# Antibody side chains at the interface with a ribosome-associated heat shock protein

The target is the alphaproteobacterial ribosome-associated heat shock protein implicated in recycling the 50S subunit.

Target sequence: MTNGRPDGTGEAPRETIRLDKWLFQARFLKSRGLAADLIGEGKVRVNGQPTDKPARAVGPGDVLTFALHGRVRVVRILDVGERRGPAPEAQALYEDLAPQAPQPSSDSAPPPLE

Starting Fv, with heavy (HC) and light (LC) chains each numbered sequentially: VH: QVQLQESGPGLVKPSETLSLTCTVSGFSVSDYWWHWVRQAPGKGLEWLGVIDTEGDPYYNTPFTSRLTISVDTSKNQFSLKLSSVTAADTAVYYCARANHSGLDHWGQGTLVTVSS VL: EIVLTQSPDFQSVTPKEKVTITCRASQSIRRYLHWYQQKPDQSPKLLIKHASRLASGIPSRFSGSGSGTDFTLTINSLEAEDAATYYCQQVYRAPITFGQGTKLEIK

This is the structural model for those sequences.
Amino acid sequence: MTNGRPDGTGEAPRETIRLDKWLFQARFLKSRGLAADLIGEGKVRVNGQPTDKPARAVGPGDVLTFALHGRVRVVRILDVGERRGPAPEAQALYEDLAPQAPQPSSDSAPPPLE
Amino acid sequence: QVQLQESGPGLVKPSETLSLTCTVSGFSVSDYWWHWVRQAPGKGLEWLGVIDTEGDPYYNTPFTSRLTISVDTSKNQFSLKLSSVTAADTAVYYCARANHSGLDHWGQGTLVTVSS
Amino acid sequence: EIVLTQSPDFQSVTPKEKVTITCRASQSIRRYLHWYQQKPDQSPKLLIKHASRLASGIPSRFSGSGSGTDFTLTINSLEAEDAATYYCQQVYRAPITFGQGTKLEIK
Repeated sequence: MTNGRPDGTGEAPRETIRLDKWLFQARFLKSRGLAADLIGEGKVRVNGQPTDKPARAVGPGDVLTFALHGRVRVVRILDVGERRGPAPEAQALYEDLAPQAPQPSSDSAPPPLE
Repeated sequence: QVQLQESGPGLVKPSETLSLTCTVSGFSVSDYWWHWVRQAPGKGLEWLGVIDTEGDPYYNTPFTSRLTISVDTSKNQFSLKLSSVTAADTAVYYCARANHSGLDHWGQGTLVTVSS
Repeated sequence: EIVLTQSPDFQSVTPKEKVTITCRASQSIRRYLHWYQQKPDQSPKLLIKHASRLASGIPSRFSGSGSGTDFTLTINSLEAEDAATYYCQQVYRAPITFGQGTKLEIK
């Protein structure tokens, strides 16, 4: 029998973290305030659903969609992280689900859907 | 599709600056995180540093005073400069792309020899 | 900085046998470990990511396991083309570090 959840193995409950804190720890935004602003504008989707709650709990297996600097990012959270560390530590907290991502040369709005 | 190619002088004199360029094709250099890794002859892999999509570099501890990694978006390149080289800096130098889950594309590598 | 120690340093192997290589971290790195293969005179190639996930295009005879401090790369039924040096890499804490390598040769 397969588990239908992205993270579902039937093991210990996954850790979670606030969405704004995670975006900061993963170095997508330079401050939690900027992350909260992006979320509050409705420009972040968690598993395809928009949210305006910076405190939204996220964790391993969740898929985030958002636009930054004219680029659409689609990422899967791999870990909640322990701190905002230097770039190589941040790089390990997620995976890029579109490694051949569109060539972002435009200052486009967040993706409308997934 | 994605191709990385290192270029630069194969011979550098001691105390001078080693300078290499990695030319990226298939993607914008602005879209990914870029690493430099080296391998002395017959030895293992040594991580030198990375530059993120914001142009902020991070260097391995022994190299923080000598290493500069930078990006030139107009040429779709990123580069490495290593100052005050010695014979211990003789190695094959690789540029590599990180896809956030490891170094999934590597250049062919270029041997740089430090010798008088 | 986190030291990765591989074992063995060198192994002479026979095709079709099962081969196991270990990587031990000086402190817990959870699952933040990758494996690379480097054939003679070639660039490294990503094999295993996050301790156990096969990279794209890697044959299923390769597998990885472990978490915390002890990790294993397994080749089930070695092929002659698997003669190479294998490196583990941790990405848990900067600076990023590699193990010293394990060289496999065909006898």

None of these antibodies has been made or assayed, so every structure and binding effect is a prediction.

## CDR-L3 and CDR-H2

The first step changes LC Ala94, which makes a backbone hydrogen bond with target Glu89, to Leu. The predicted consequence is that binding worsens relative to the start. The variant cannot be placed reliably on the target, so no contacts explain the loss.

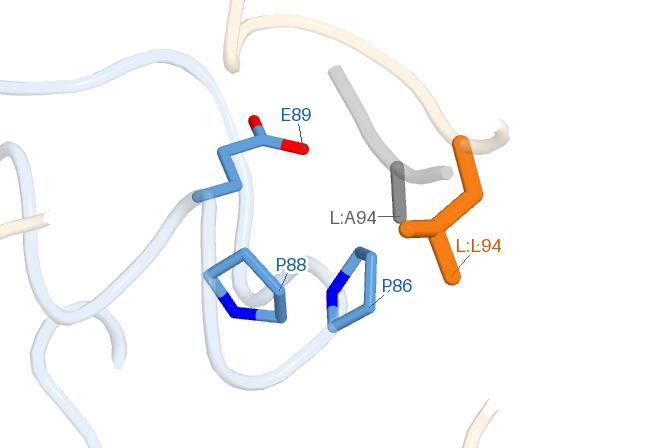
LC Ala94 to Leu, with the old side chain in gray, the new one in orange and target Pro86, Pro88 and Glu89 in blue. Dashes in these pictures mark polar contacts in a single prediction; the text goes by what most predictions agree on, which may be fewer bonds.

HC Tyr58, which rests against target Pro86 and Pro88, becomes Ile. With Ile in place, modelled binding falls. The resulting pose is uncertain, but aromatic rings stack well on prolines, and a branched aliphatic side chain probably covers them poorly.

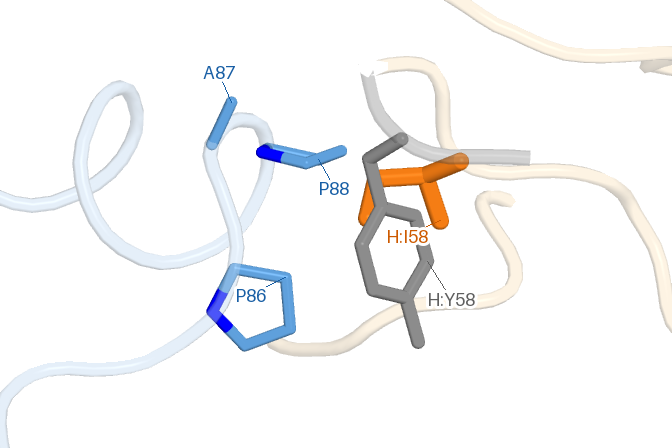
HC Tyr58 to Ile, beside target Pro86, Ala87 and Pro88.

LC Tyr92 to Ile replaces a residue that both lies against target Glu82 and hydrogen bonds to it. We'd expect this variant to bind more weakly than the start. No dependable structure emerges, though losing the ring and its hydroxyl is a plausible cause.

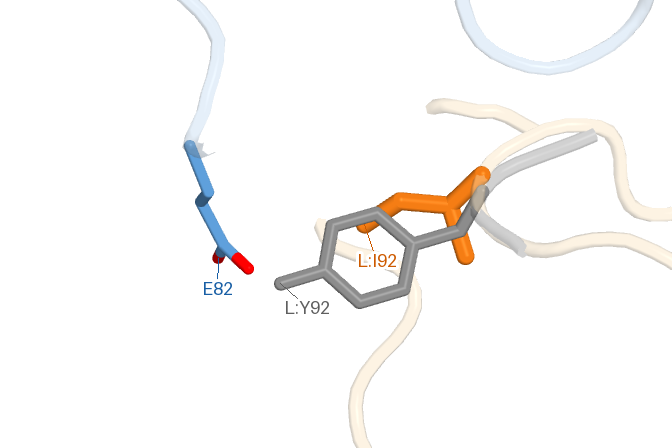
LC Tyr92 to Ile, beside target Glu82.

HC Glu54, which only grazes target His69, becomes Thr. The variant shows poorer predicted binding. Its placement is unresolved, and so faint an original contact does not explain the result.

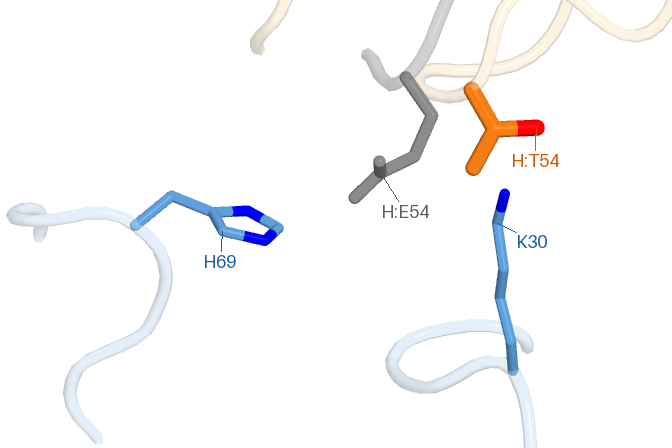
HC Glu54 to Thr, with target Lys30 and His69.

Next door, HC Thr53 to Ser removes a methyl group from a residue with no lasting target contact. Computed binding holds, and the start remains the current lead. Ser also stays clear of the target. Contacts appear elsewhere, including a salt bridge from HC Asp52 to target Arg27, without a net benefit.

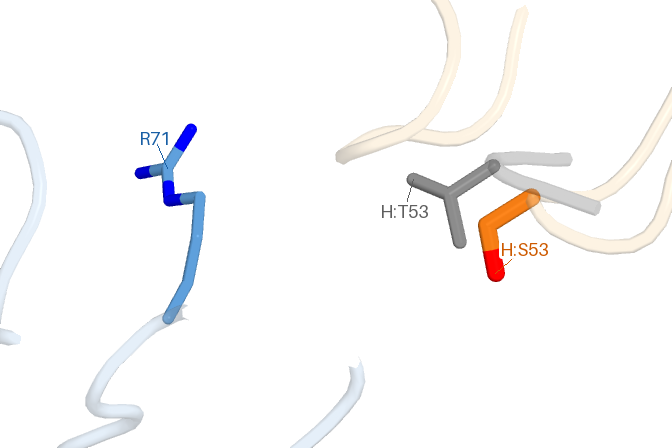
HC Thr53 to Ser, with target Arg71.

## The heavy chain along target Pro86 to Tyr94

HC Trp33, which covers Ala87, Ala90 and Gln91 on a short target helix, becomes Pro. With this replacement, predicted binding rises, and the variant becomes the current lead.

Pro touches only Gln91. Elsewhere, HC Asp52 meets target Ala87, HC Ser101 meets target Ala92, and LC Lys49 pairs with target Glu95, while HC His100 loses its packing against target Gln91 and Tyr94. Removing the bulky indole may let the helix settle closer to the neighbouring loops.

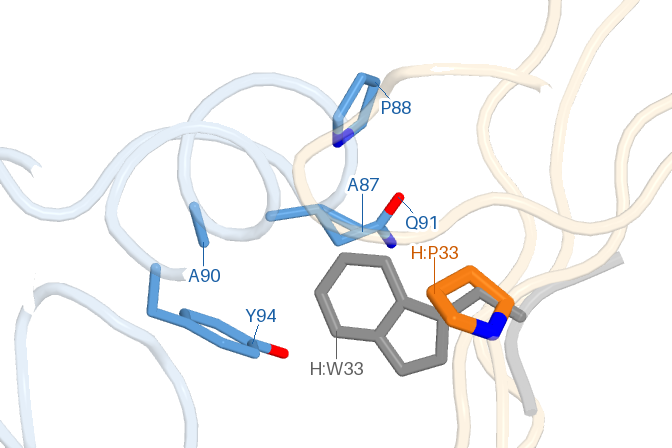
HC Trp33 to Pro, with target Ala87, Pro88, Ala90, Gln91 and Tyr94.

With HC Pro33 carried forward, HC Tyr58 to Ile returns, again taking the ring off target Pro86 and Pro88. Binding is expected to be far weaker than the current lead's. There is no trustworthy pose, but losses in both backgrounds suggest that the ring matters.

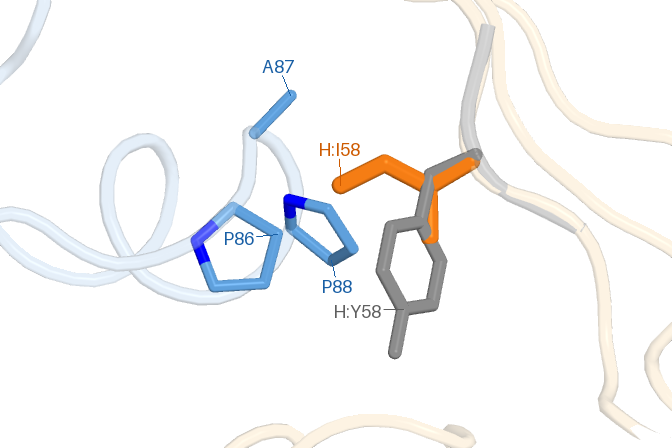
HC Tyr58 to Ile, overlaid on the lead's pose near target Pro86, Ala87 and Pro88.

HC Ser101 hydrogen bonds to the backbone of target Pro88 and Ala92 and nestles against the latter. Changing it to Thr gives much poorer modelled binding. The new contacts cannot be assigned; perhaps a site so close to the helix backbone has no room for an extra methyl.

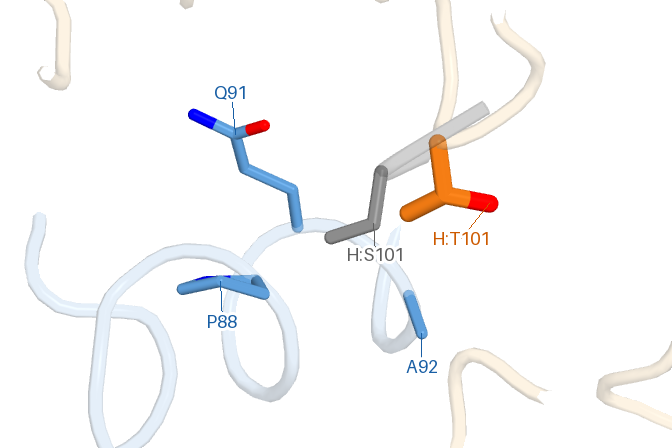
HC Ser101 to Thr, with target Pro88, Gln91 and Ala92.

HC Ala98 to Gly trims a residue that just brushes target Gln91. The prediction is that binding holds, so the lead keeps Ala. Gly makes no persistent contact, and the other changes may offset each other: HC His100 regains packing with target Tyr94 while HC Ser101 loses it with target Ala92.

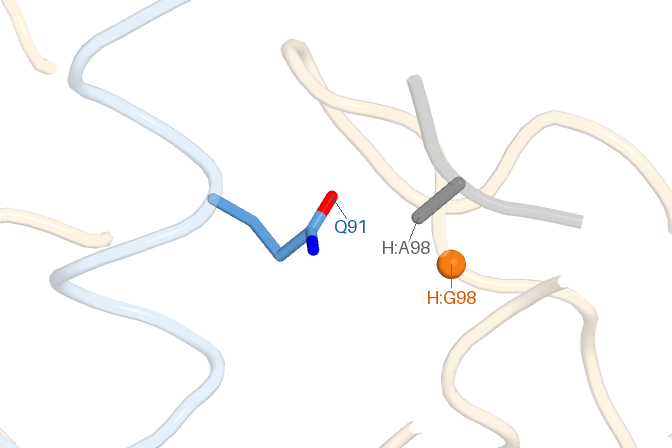
HC Ala98 to Gly, near target Gln91.

HC Tyr58 to Met puts a flexible hydrophobic chain where the ring meets target Pro86 and Pro88. With Met there, computed binding falls steeply. The complex is too uncertain to inspect, but since neither Ile nor Met stands in for Tyr, hydrophobicity alone seems insufficient.

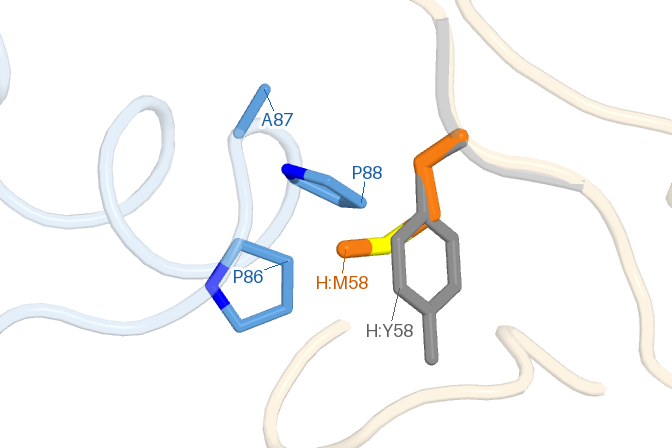
HC Tyr58 to Met, overlaid on the lead's pose near target Pro86, Ala87 and Pro88.

HC Asp52, which forms a salt bridge with target Arg27 and touches target Ala87, becomes His. We'd expect much weaker binding than the current lead's. No clear pose results. His is larger and lacks the negative charge, and either difference could be responsible.

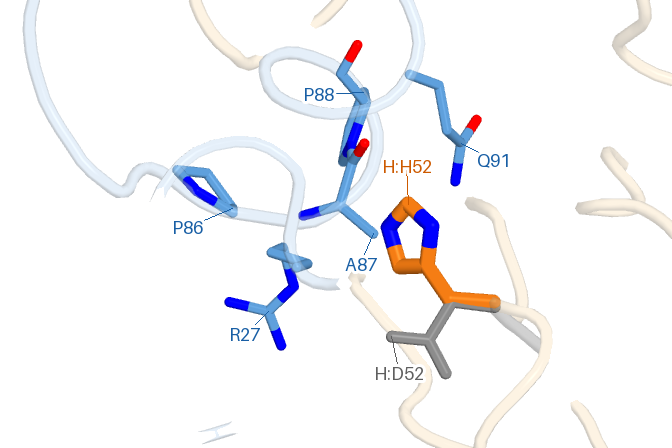
HC Asp52 to His, overlaid on the lead's pose with target Arg27, Pro86, Ala87, Pro88 and Gln91.

## The light chain against the helix and its flanks

LC Ala94 to Leu is now tried alongside HC Pro33, with Ala still making its backbone hydrogen bond to target Glu89. This variant shows far better predicted binding and becomes the current lead.

Leu keeps that bond and adds packing against target Pro86 and Pro88. The pose shifts, bringing HC His100 against target Tyr94 and Asp96, while LC Arg30 loses its salt bridge to target Glu82 and LC Ile96 leaves Pro88. Only HC position 33 separates this variant from the first step's, so Pro there probably permits an arrangement in which Leu can cover the target prolines.

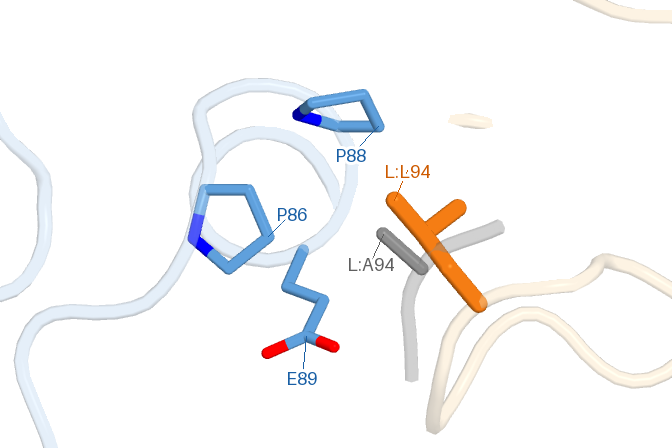
LC Ala94 to Leu, with target Pro86, Pro88 and Glu89.

LC Tyr32 hydrogen bonds to target Asp79 and lies against it and target Ala92 and Leu93. When it becomes Asn, modelled binding holds, and the lead is unchanged. Asn keeps the hydrogen bond in a shifted pose, where LC Arg30 gains packing with Asp79 and LC Tyr92 loses it with target Glu82. The polar link may matter more than the ring here.

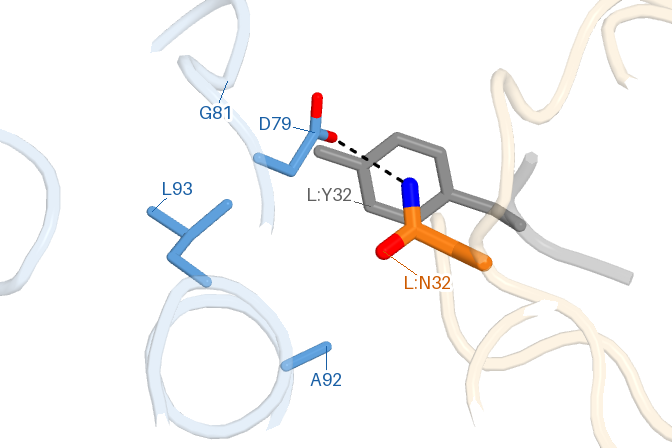
LC Tyr32 to Asn, with target Asp79, Gly81, Ala92 and Leu93.

LC Arg53 to Thr removes a positive charge that pairs with target Glu95 but also sits near the like-charged target Arg76. With Thr in place, predicted binding falls sharply. Thr has no stable target contact, and LC His50 loses its hydrogen bond to the backbone of target Leu78. The salt bridge apparently outweighs any repulsion.

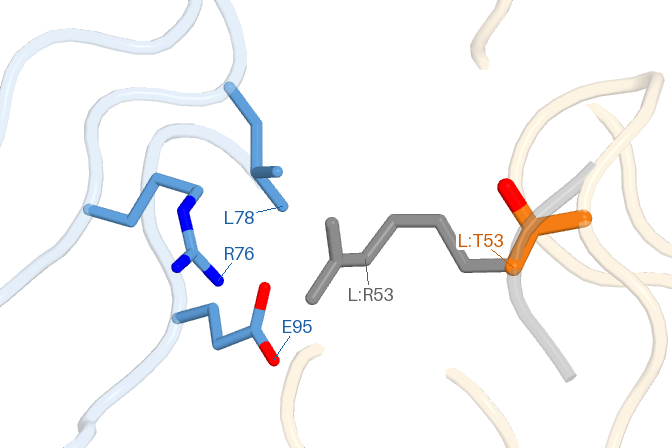
LC Arg53 to Thr, with target Arg76, Leu78 and Glu95.

LC Ile96, which has no consistent target contact in the current lead, becomes Phe. Binding is expected to be far stronger, and the replacement is carried forward. Phe reaches target Pro88 and Glu89, LC Leu94 gains packing with Glu89, and HC His100 adds a hydrogen bond to the backbone of target Gln91. The larger ring likely fills a gap beside the helix.

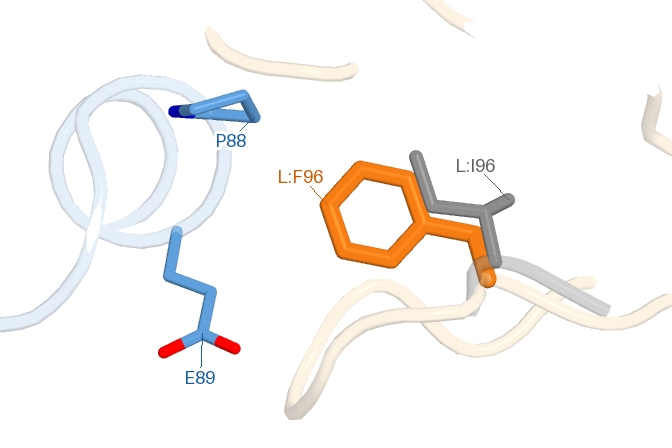
LC Ile96 to Phe, beside target Pro88 and Glu89.

LC Val91, in marginal contact with target Ala92, becomes Met. The variant shows essentially unchanged computed binding, so Val stays. Met still only skims Ala92, suggesting that extra length adds little. HC Pro33 picks up packing with target Gln91, while HC His100 gives up some contacts with target Gln91 and Asp96.

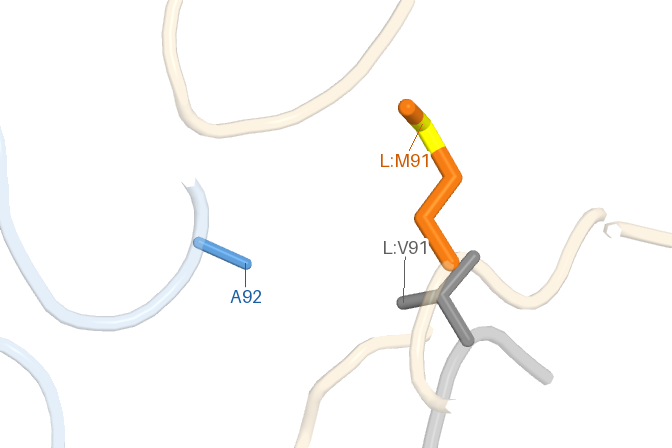
LC Val91 to Met, near target Ala92.

## The whole interface

The best design combines HC Trp33 to Pro, LC Ala94 to Leu and LC Ile96 to Phe, and is predicted to bind far better than the start.

Its sequence: VH: QVQLQESGPGLVKPSETLSLTCTVSGFSVSDYPWHWVRQAPGKGLEWLGVIDTEGDPYYNTPFTSRLTISVDTSKNQFSLKLSSVTAADTAVYYCARANHSGLDHWGQGTLVTVSS VL: EIVLTQSPDFQSVTPKEKVTITCRASQSIRRYLHWYQQKPDQSPKLLIKHASRLASGIPSRFSGSGSGTDFTLTINSLEAEDAATYYCQQVYRLPFTFGQGTKLEIK

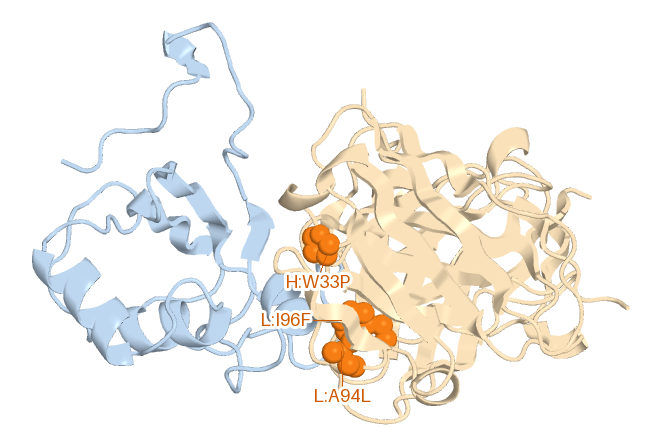
The final complex, with the target pale blue, the antibody pale orange and side chains that differ from the start as orange spheres.

The predictions favor a binder that surrounds target Pro86, Pro88 and Glu89 with well-fitted aromatic and aliphatic side chains: HC Tyr58, LC Leu94 and LC Phe96. Leu helps with Pro at HC position 33 and hurts with Trp there, so a rejected replacement can deserve another try after the interface changes. Along the helix, the models prefer small polar residues at HC Asp52 and Ser101, while HC His100 hydrogen bonds to the backbone of target Gln91, Tyr94 and Asp96.

The acidic flanks call for positive charges and hydrogen bond donors: LC Arg53 for target Glu95, LC Tyr92 and Arg93 for target Glu82, and LC Arg30 with either Tyr or Asn at LC position 32 for target Asp79.

The predictions argue against trading HC Tyr58 or LC Tyr92 for aliphatic residues, enlarging HC Ser101, or giving up the charged residues at HC Asp52, HC Glu54 and LC Arg53.